Student: A lysine in a loop of this Trm112 family protein meets several residues of our nanobody at once. Here are the sequences, each numbered sequentially rather than by an antibody scheme.

Target: MNSELLEIICCPETKQELLLAERDVVRKINRSIRDGAIKNRGGETVKERIDGGLIRKDGTVLYPIRKDIPILLIDESIKL

Starting nanobody: EVQLVESGGGLVQAGGSLRLSCVASGITLSPYQVAWYRQPPGNERDWVATIYRTTTYYADSVKGRFTVSRDNAKNTLYLQMNSLEPEDTATYYCWDVANLIWGQGTLVTVSS

Co-folded model of the target and the binder:
Amino acid sequence: MNSELLEIICCPETKQELLLAERDVVRKINRSIRDGAIKNRGGETVKERIDGGLIRKDGTVLYPIRKDIPILLIDESIKL
Amino acid sequence: EVQLVESGGGLVQAGGSLRLSCVASGITLSPYQVAWYRQPPGNERDWVATIYRTTTYYADSVKGRFTVSRDNAKNTLYLQMNSLEPEDTATYYCWDVANLIWGQGTLVTVSS
């Protein structure tokens, strides 16, 4: 993930700053995805693993990163 | 057992100060994202402050009055609250984002 991009992107819902998720969060999310135990905020079961995540500064919503691309869509985001 | 325990709450006069502590046990407090929330009586939990690595973020309502910090050697997150107002009355919780756990809460009451 390009650090310069992180300086200019924000949450599409609240405009809050987004913070790079640490490795342990990504692993926990991916474990839940493997088990079919996680739904995004659009109500769909998340089937594809994530390569990283962007968490808004309030710590409650994660936007997936896949193949170095942040998925900045409210319906694709994951509530923590 | 893994837990976060807040302390330092109490009754204080408006204009006063308190320092809250959140001690992690059974885990290492995340060196990345940890936050303070508060729940005023009869209301939802509101975000108060976040520390991410060395950068701090604050809700507009507490900016300039509250300071979040952590002491890695003590496995503890702090919230220094100055110039307290009655509207700051709430149960205060810590939130460890990486470990996905909440503390039990500590009550702060600010009297006019």

Tutor: That is the target's Lys57. Every replacement is in the nanobody, and the residues it touches are the target's. Structures and outcomes alike are computed, so any verdict on binding is a prediction, not a measurement.

Student: In CDR1, Tyr32 rests against the target's Glu22. What does Tyr32Val do?

Tutor: It is computed to be strongly unfavorable, with no reliable binding pose. Valine is probably too short to replace the ring.

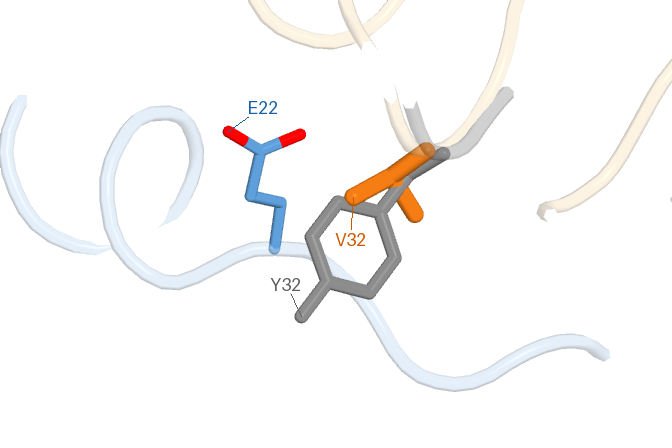
Tyr32Val beside Glu22, with the old side chain gray, the new one orange and target residues blue. Here and below, any dashes link polar atoms that lie close in one sampled model; the text goes by what most predictions agree on, which may be fewer bonds.

Student: Gln33 touches Leu19 and hydrogen-bonds to the backbone of Arg56 and Lys57. What about Gln33Tyr?

Tutor: That is predicted to be harmful, and the pose becomes uncertain. A bulky ring presumably cannot reproduce the amide's bonds.

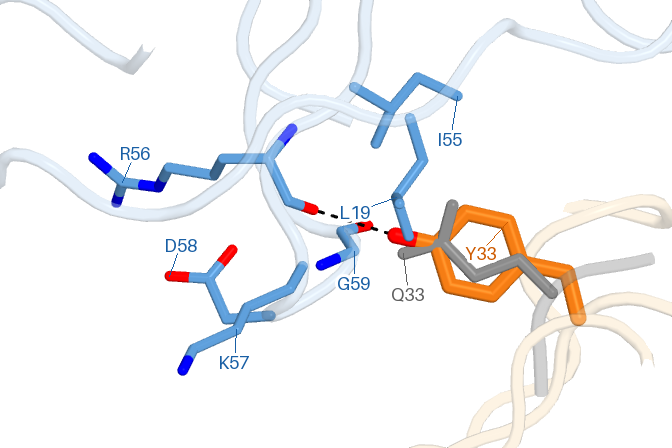
Gln33Tyr with the target's Leu19 and the stretch from Ile55 to Gly59.

Student: Suppose Pro31Leu, where proline has no stable contact, accompanies Tyr32Asp, at the ring against Glu22.

Tutor: The pair is predicted to be very harmful, leaving no dependable pose. Aspartate may repel Glu22, though either replacement could contribute.

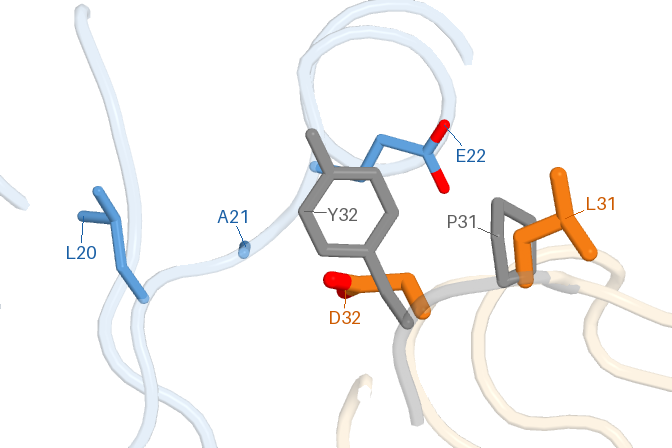
Pro31Leu and Tyr32Asp near the target's Leu20, Ala21 and Glu22.

Student: Tyr52 in CDR2 lies on Leu19 and Leu20, bonding to the Leu20 backbone. Ala98 in CDR3 touches Glu22, and its backbone bonds to Lys28. How do Tyr52Leu and Ala98Tyr fare together?

Tutor: They are computed to be highly unfavorable, with no convincing placement. Losing one ring or accommodating the other could be responsible.

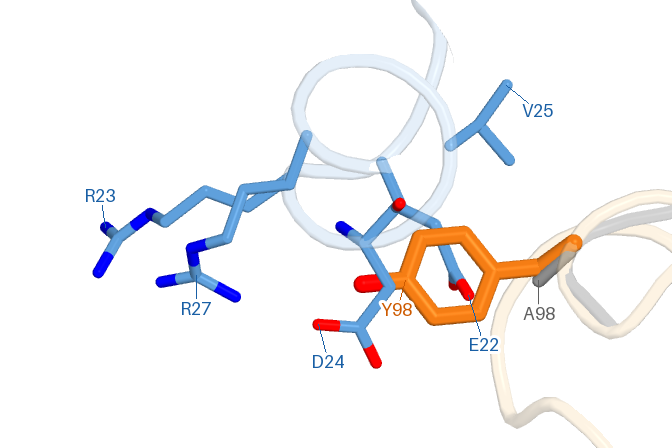
Ala98Tyr, laid onto the earlier design's pose, near the target's Glu22, Asp24 and Val25.

Student: Thr50 in CDR2 hydrogen-bonds to the Lys57 backbone. And Thr50Ile?

Tutor: This variant is predicted to be very harmful and has no settled pose. Isoleucine is larger and lacks the hydroxyl that bond likely needs.

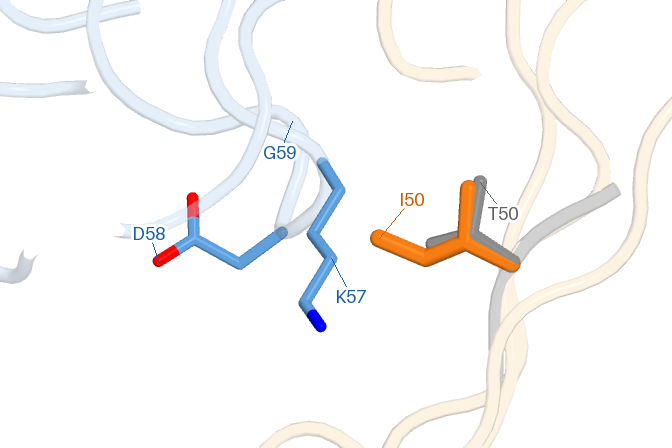
Thr50Ile, laid onto the earlier design's pose, beside the target's Lys57, Asp58 and Gly59.

Student: What about Pro31Asn, at the proline without a lasting contact?

Tutor: It is computed to be unfavorable. Asparagine makes no lasting contact either, so the contacts don't explain it.

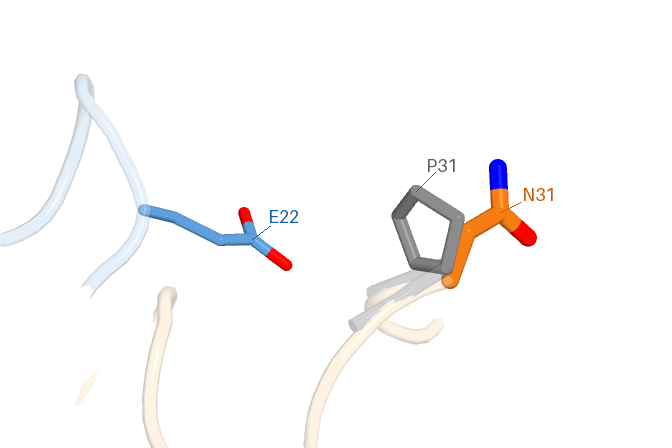
Pro31Asn with the target's Glu22.

Student: The nanobody's Tyr57 covers the target's Glu17, Leu19 and Lys57. What if Tyr57Arg joins Tyr52Lys, at the ring over Leu19 and Leu20?

Tutor: Together they are predicted to be severely harmful, with no trustworthy pose. Charged chains probably cover leucines poorly and may repel the target's lysine.

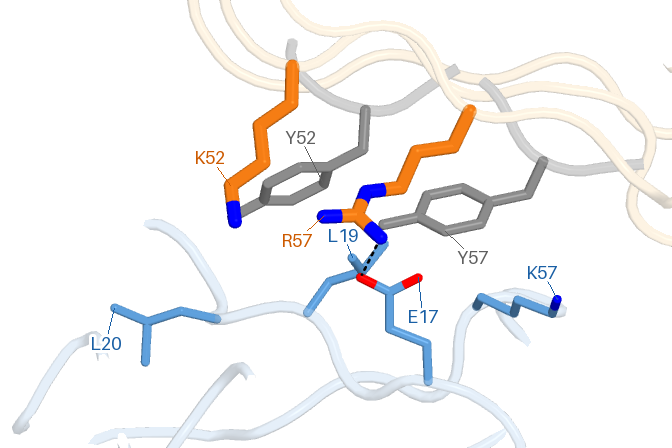
Tyr52Lys and Tyr57Arg with the target's Glu17, Leu19, Leu20 and Lys57.

Student: And Tyr57Arg with Thr50Leu, at the threonine bonded to the Lys57 backbone?

Tutor: That combination is computed to be strongly unfavorable, its pose unresolved. Leucine lacks a hydroxyl, as isoleucine does, but the arginine may share the blame.

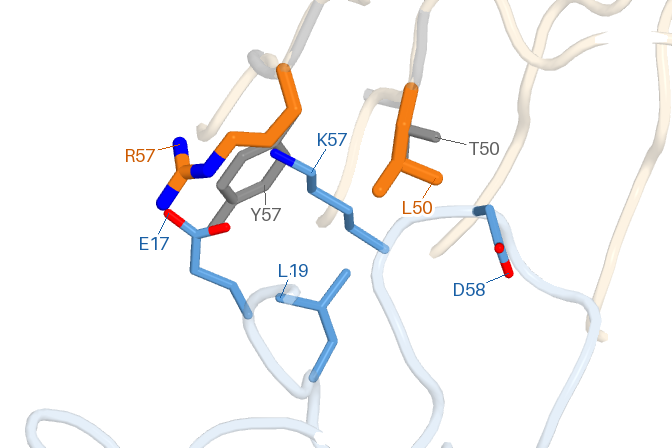
Thr50Leu and Tyr57Arg, laid onto the earlier design's pose, near the target's Glu17, Leu19, Lys57 and Asp58.

Student: What does Ala98Leu do, where alanine meets Glu22 and Lys28?

Tutor: It is predicted to be helpful and becomes the best design so far. Leucine keeps those contacts and reaches Asp24 and Val25 on the target's helix. That added packing seems to outweigh losing Ser30's bond to Glu22 and Val97's contact with Ile55.

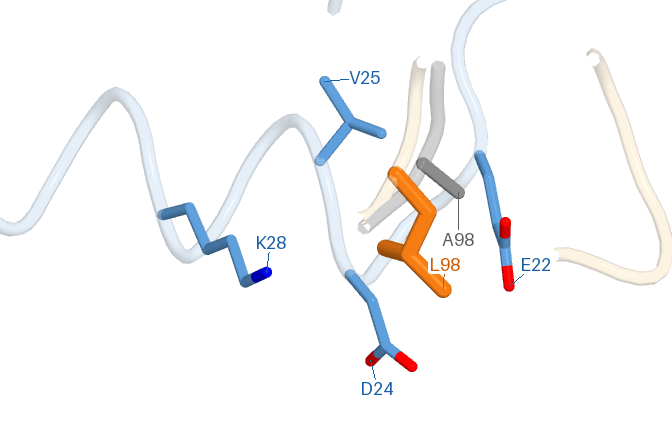
Ala98Leu with the target's Glu22, Asp24, Val25 and Lys28.

Student: Building on Leu98, how about Pro31Ser, at the noncontacting proline, with Tyr57Phe, at the ring over Glu17, Leu19 and Lys57?

Tutor: The pair is computed to be strongly favorable, and both carry forward into the best design so far. Phe57 keeps the same partners, Ser31 has no steady one, and Ser30 regains its bond to Glu22. Dropping the hydroxyl may suit the packing, or serine may relax CDR1; neither can be credited alone.

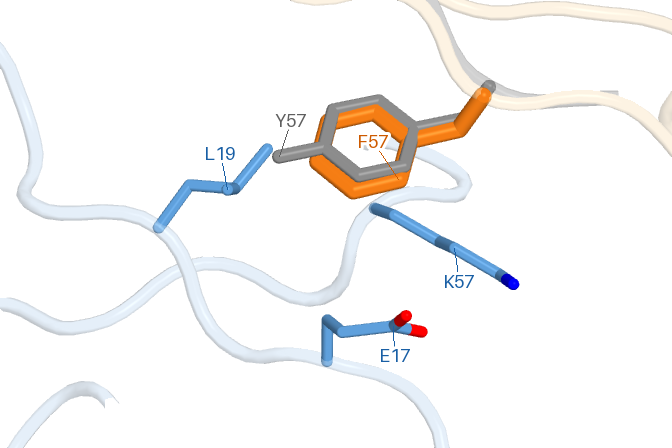
Tyr57Phe with the target's Glu17, Leu19 and Lys57.

Student: With Ser30 bonded to Glu22, what happens with Ser30Arg?

Tutor: It is predicted to be harmless but no gain, so serine stays. Arginine finds no stable partner, while the Tyr32 backbone picks up a bond to Glu22, perhaps compensating.

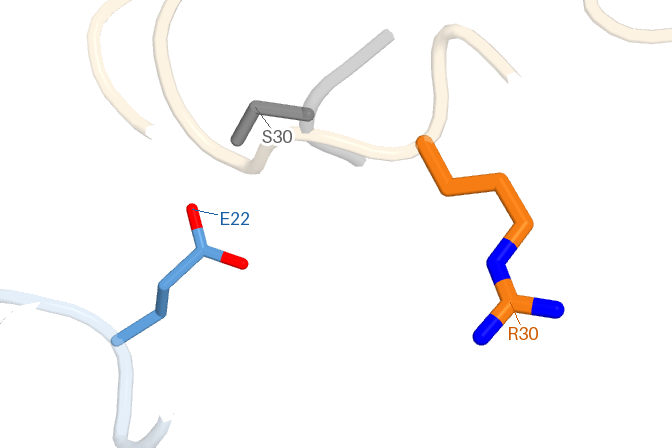
Ser30Arg near the target's Glu22.

Student: Tyr32 lies against Glu22, and Tyr52 against Leu19 and Leu20. What of Tyr32Pro with Tyr52Ser?

Tutor: They are computed to be highly unfavorable, without a credible pose. Removing both rings likely strips away too much packing.

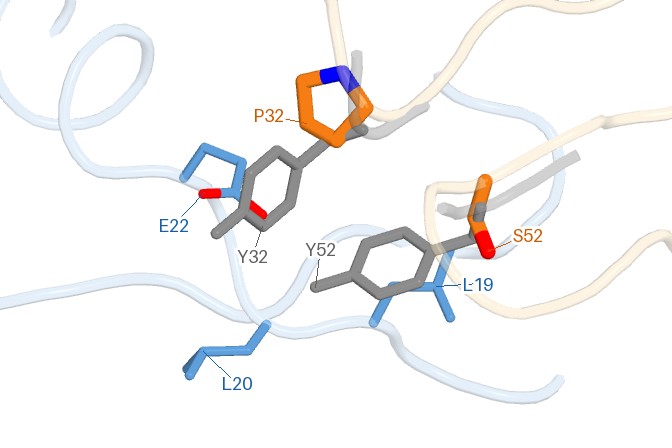
Tyr32Pro and Tyr52Ser with the target's Leu19, Leu20 and Glu22.

Student: Asn99 in CDR3 hydrogen-bonds to Lys28. How does Asn99Tyr fare?

Tutor: It is predicted to be very harmful. Tyrosine only grazes Lys28, suggesting that the compact amide is better placed to accept the lysine's bond.

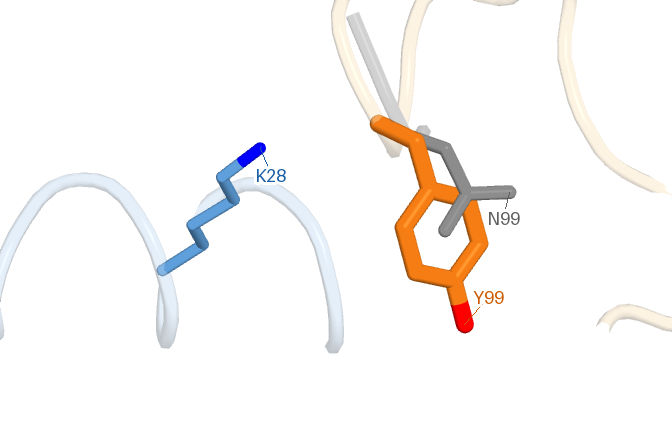
Asn99Tyr beside the target's Lys28.

Student: Trp95 in CDR3 lies against Gly59 and Leu80 and bonds to the Gly59 backbone. Suppose Trp95Leu comes with Phe57Tyr, over Glu17, Leu19 and Lys57.

Tutor: That variant is computed to be strongly unfavorable, with no reliable pose. Earlier designs hold a pose with Tyr57, so I suspect the lost indole, though both may matter.

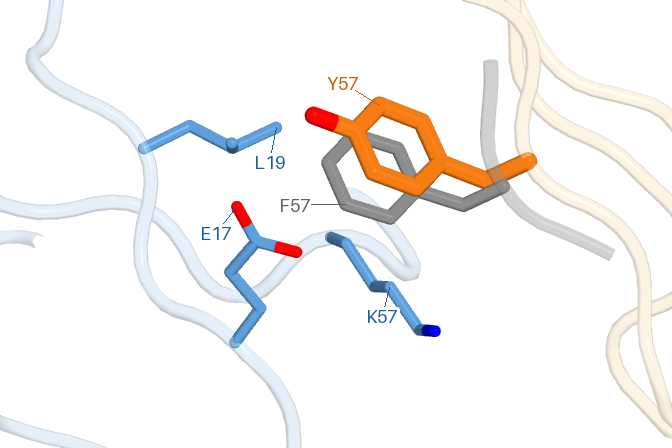
Phe57Tyr with the target's Glu17, Leu19 and Lys57.

Student: What about Tyr52Asn, over Leu19 and Leu20, plus Leu98Ile, where leucine meets Glu22, Asp24, Val25 and Lys28?

Tutor: These are predicted to be severely harmful, and the placement is uncertain. Asparagine offers little nonpolar surface, and isoleucine's earlier branch may fit the helix poorly.

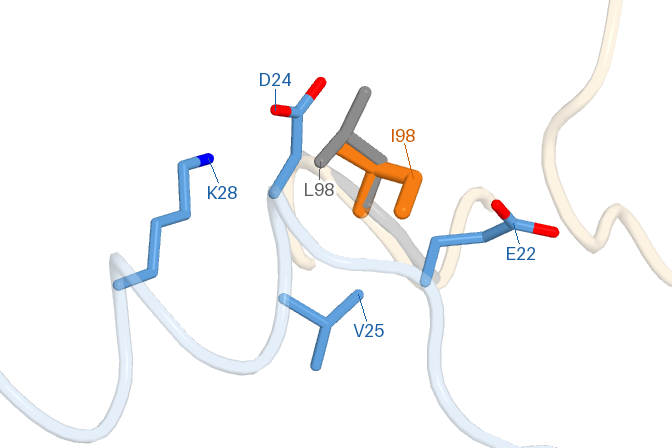
Leu98Ile with the target's Glu22, Asp24, Val25 and Lys28.

Student: And Leu98Phe at that helix contact, with Phe57Tyr over Glu17, Leu19 and Lys57?

Tutor: The pairing is computed to be highly unfavorable, with no dependable pose. Phenylalanine may crowd the helix, but the restored hydroxyl could also cost something.

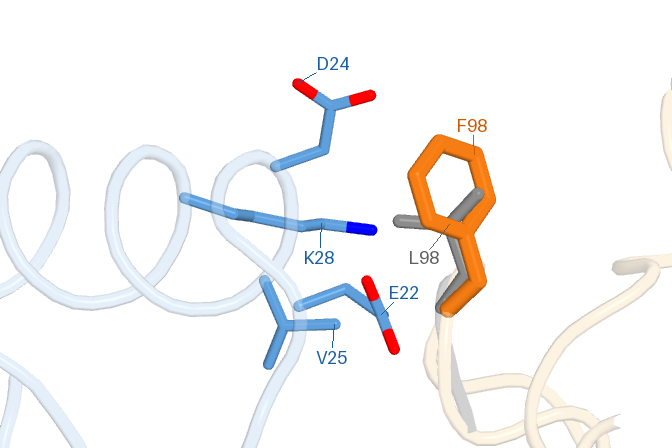
Leu98Phe beside the target's Glu22, Asp24, Val25 and Lys28.

Student: What if Leu98Phe instead accompanies Tyr52Leu, over Leu19 and Leu20?

Tutor: That is predicted to be very harmful, again without a settled pose. Leucine cannot supply tyrosine's hydroxyl or flat face, though the effects remain entangled.

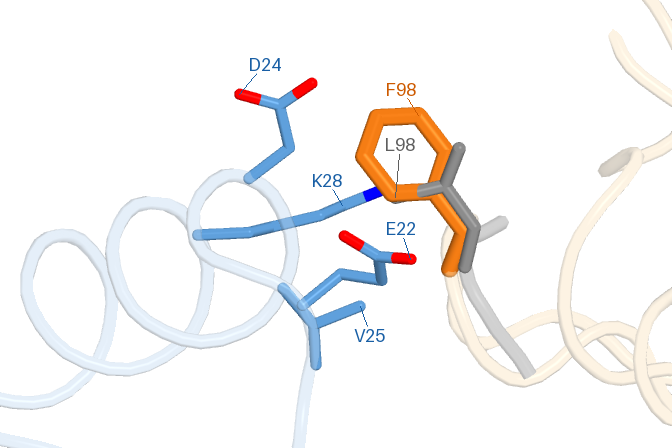
Leu98Phe with the target's Glu22, Asp24, Val25 and Lys28.

Student: How about Tyr32Trp, at the ring against Glu22?

Tutor: It is computed to be strongly unfavorable. Tryptophan still touches Glu22, and the nanobody's Arg53 gains a salt bridge there. But Ser30 and Leu98 lose Glu22, and Tyr52 stops packing against Leu20, so the larger ring seems to displace its neighbors.

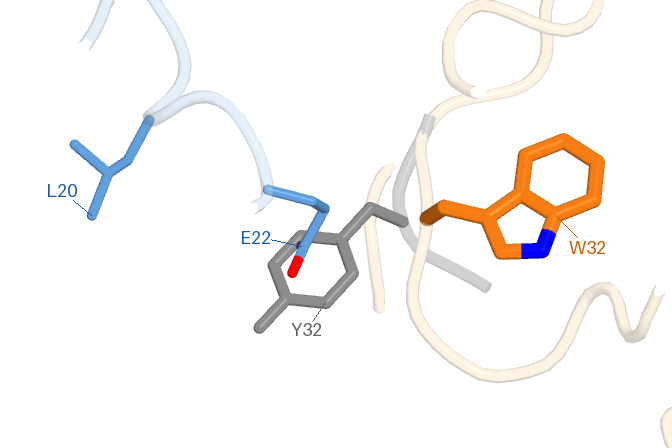
Tyr32Trp with the target's Leu20 and Glu22.

Student: And Trp95Thr, at the indole against Gly59 and Leu80?

Tutor: Alone, it is predicted to be very harmful, leaving no convincing pose. Threonine probably cannot span both residues or reach the Gly59 backbone.

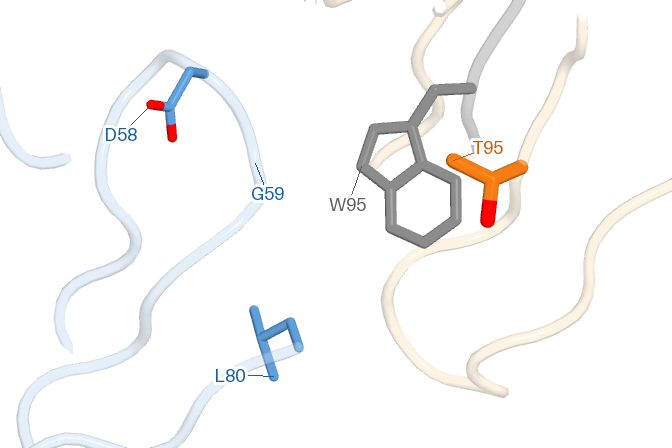
Trp95Thr with the target's Asp58, Gly59 and Leu80.

Student: Which design comes out best overall?

Tutor: The one carrying Pro31Ser, Tyr57Phe and Ala98Leu, predicted to bind far better than the start, with a confidently modeled interface: EVQLVESGGGLVQAGGSLRLSCVASGITLSSYQVAWYRQPPGNERDWVATIYRTTTFYADSVKGRFTVSRDNAKNTLYLQMNSLEPEDTATYYCWDVLNLIWGQGTLVTVSS

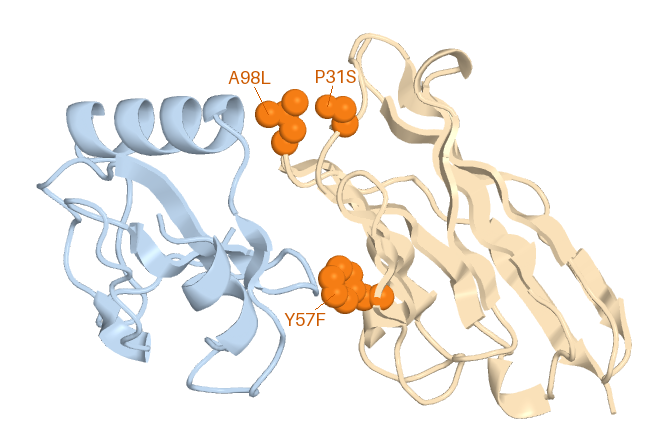
The final complex, target pale blue and nanobody pale orange, with side chains that differ from the start as orange spheres.

Student: So what does this target want from a binder?

Tutor: The predictions favor hydrogen bonds to its backbone from Arg56 to Gly59, supplied by the nanobody's Gln33, Tyr37, Thr50 and Trp95. Around those, Trp47 lies against Lys57 and Asp58, Val97 against Gly59, and Leu100 against Leu80.

They also favor rings over the target's Leu19, namely Tyr52 and Phe57, although replacements at both positions come only in pairs. Against Glu22, the nanobody's Tyr32 does better than valine or tryptophan. The target's helix suits a leucine at binder position 98 and a small amide at 99 for Lys28. Position 30 tolerates serine or arginine, and the best design has serine at 31.

The predictions argue against trading those hydrogen-bonding side chains for nonpolar or bulkier ones, shrinking Trp95, or putting charges in place of the rings. Aromatics at 98 look risky too, though they never appear alone.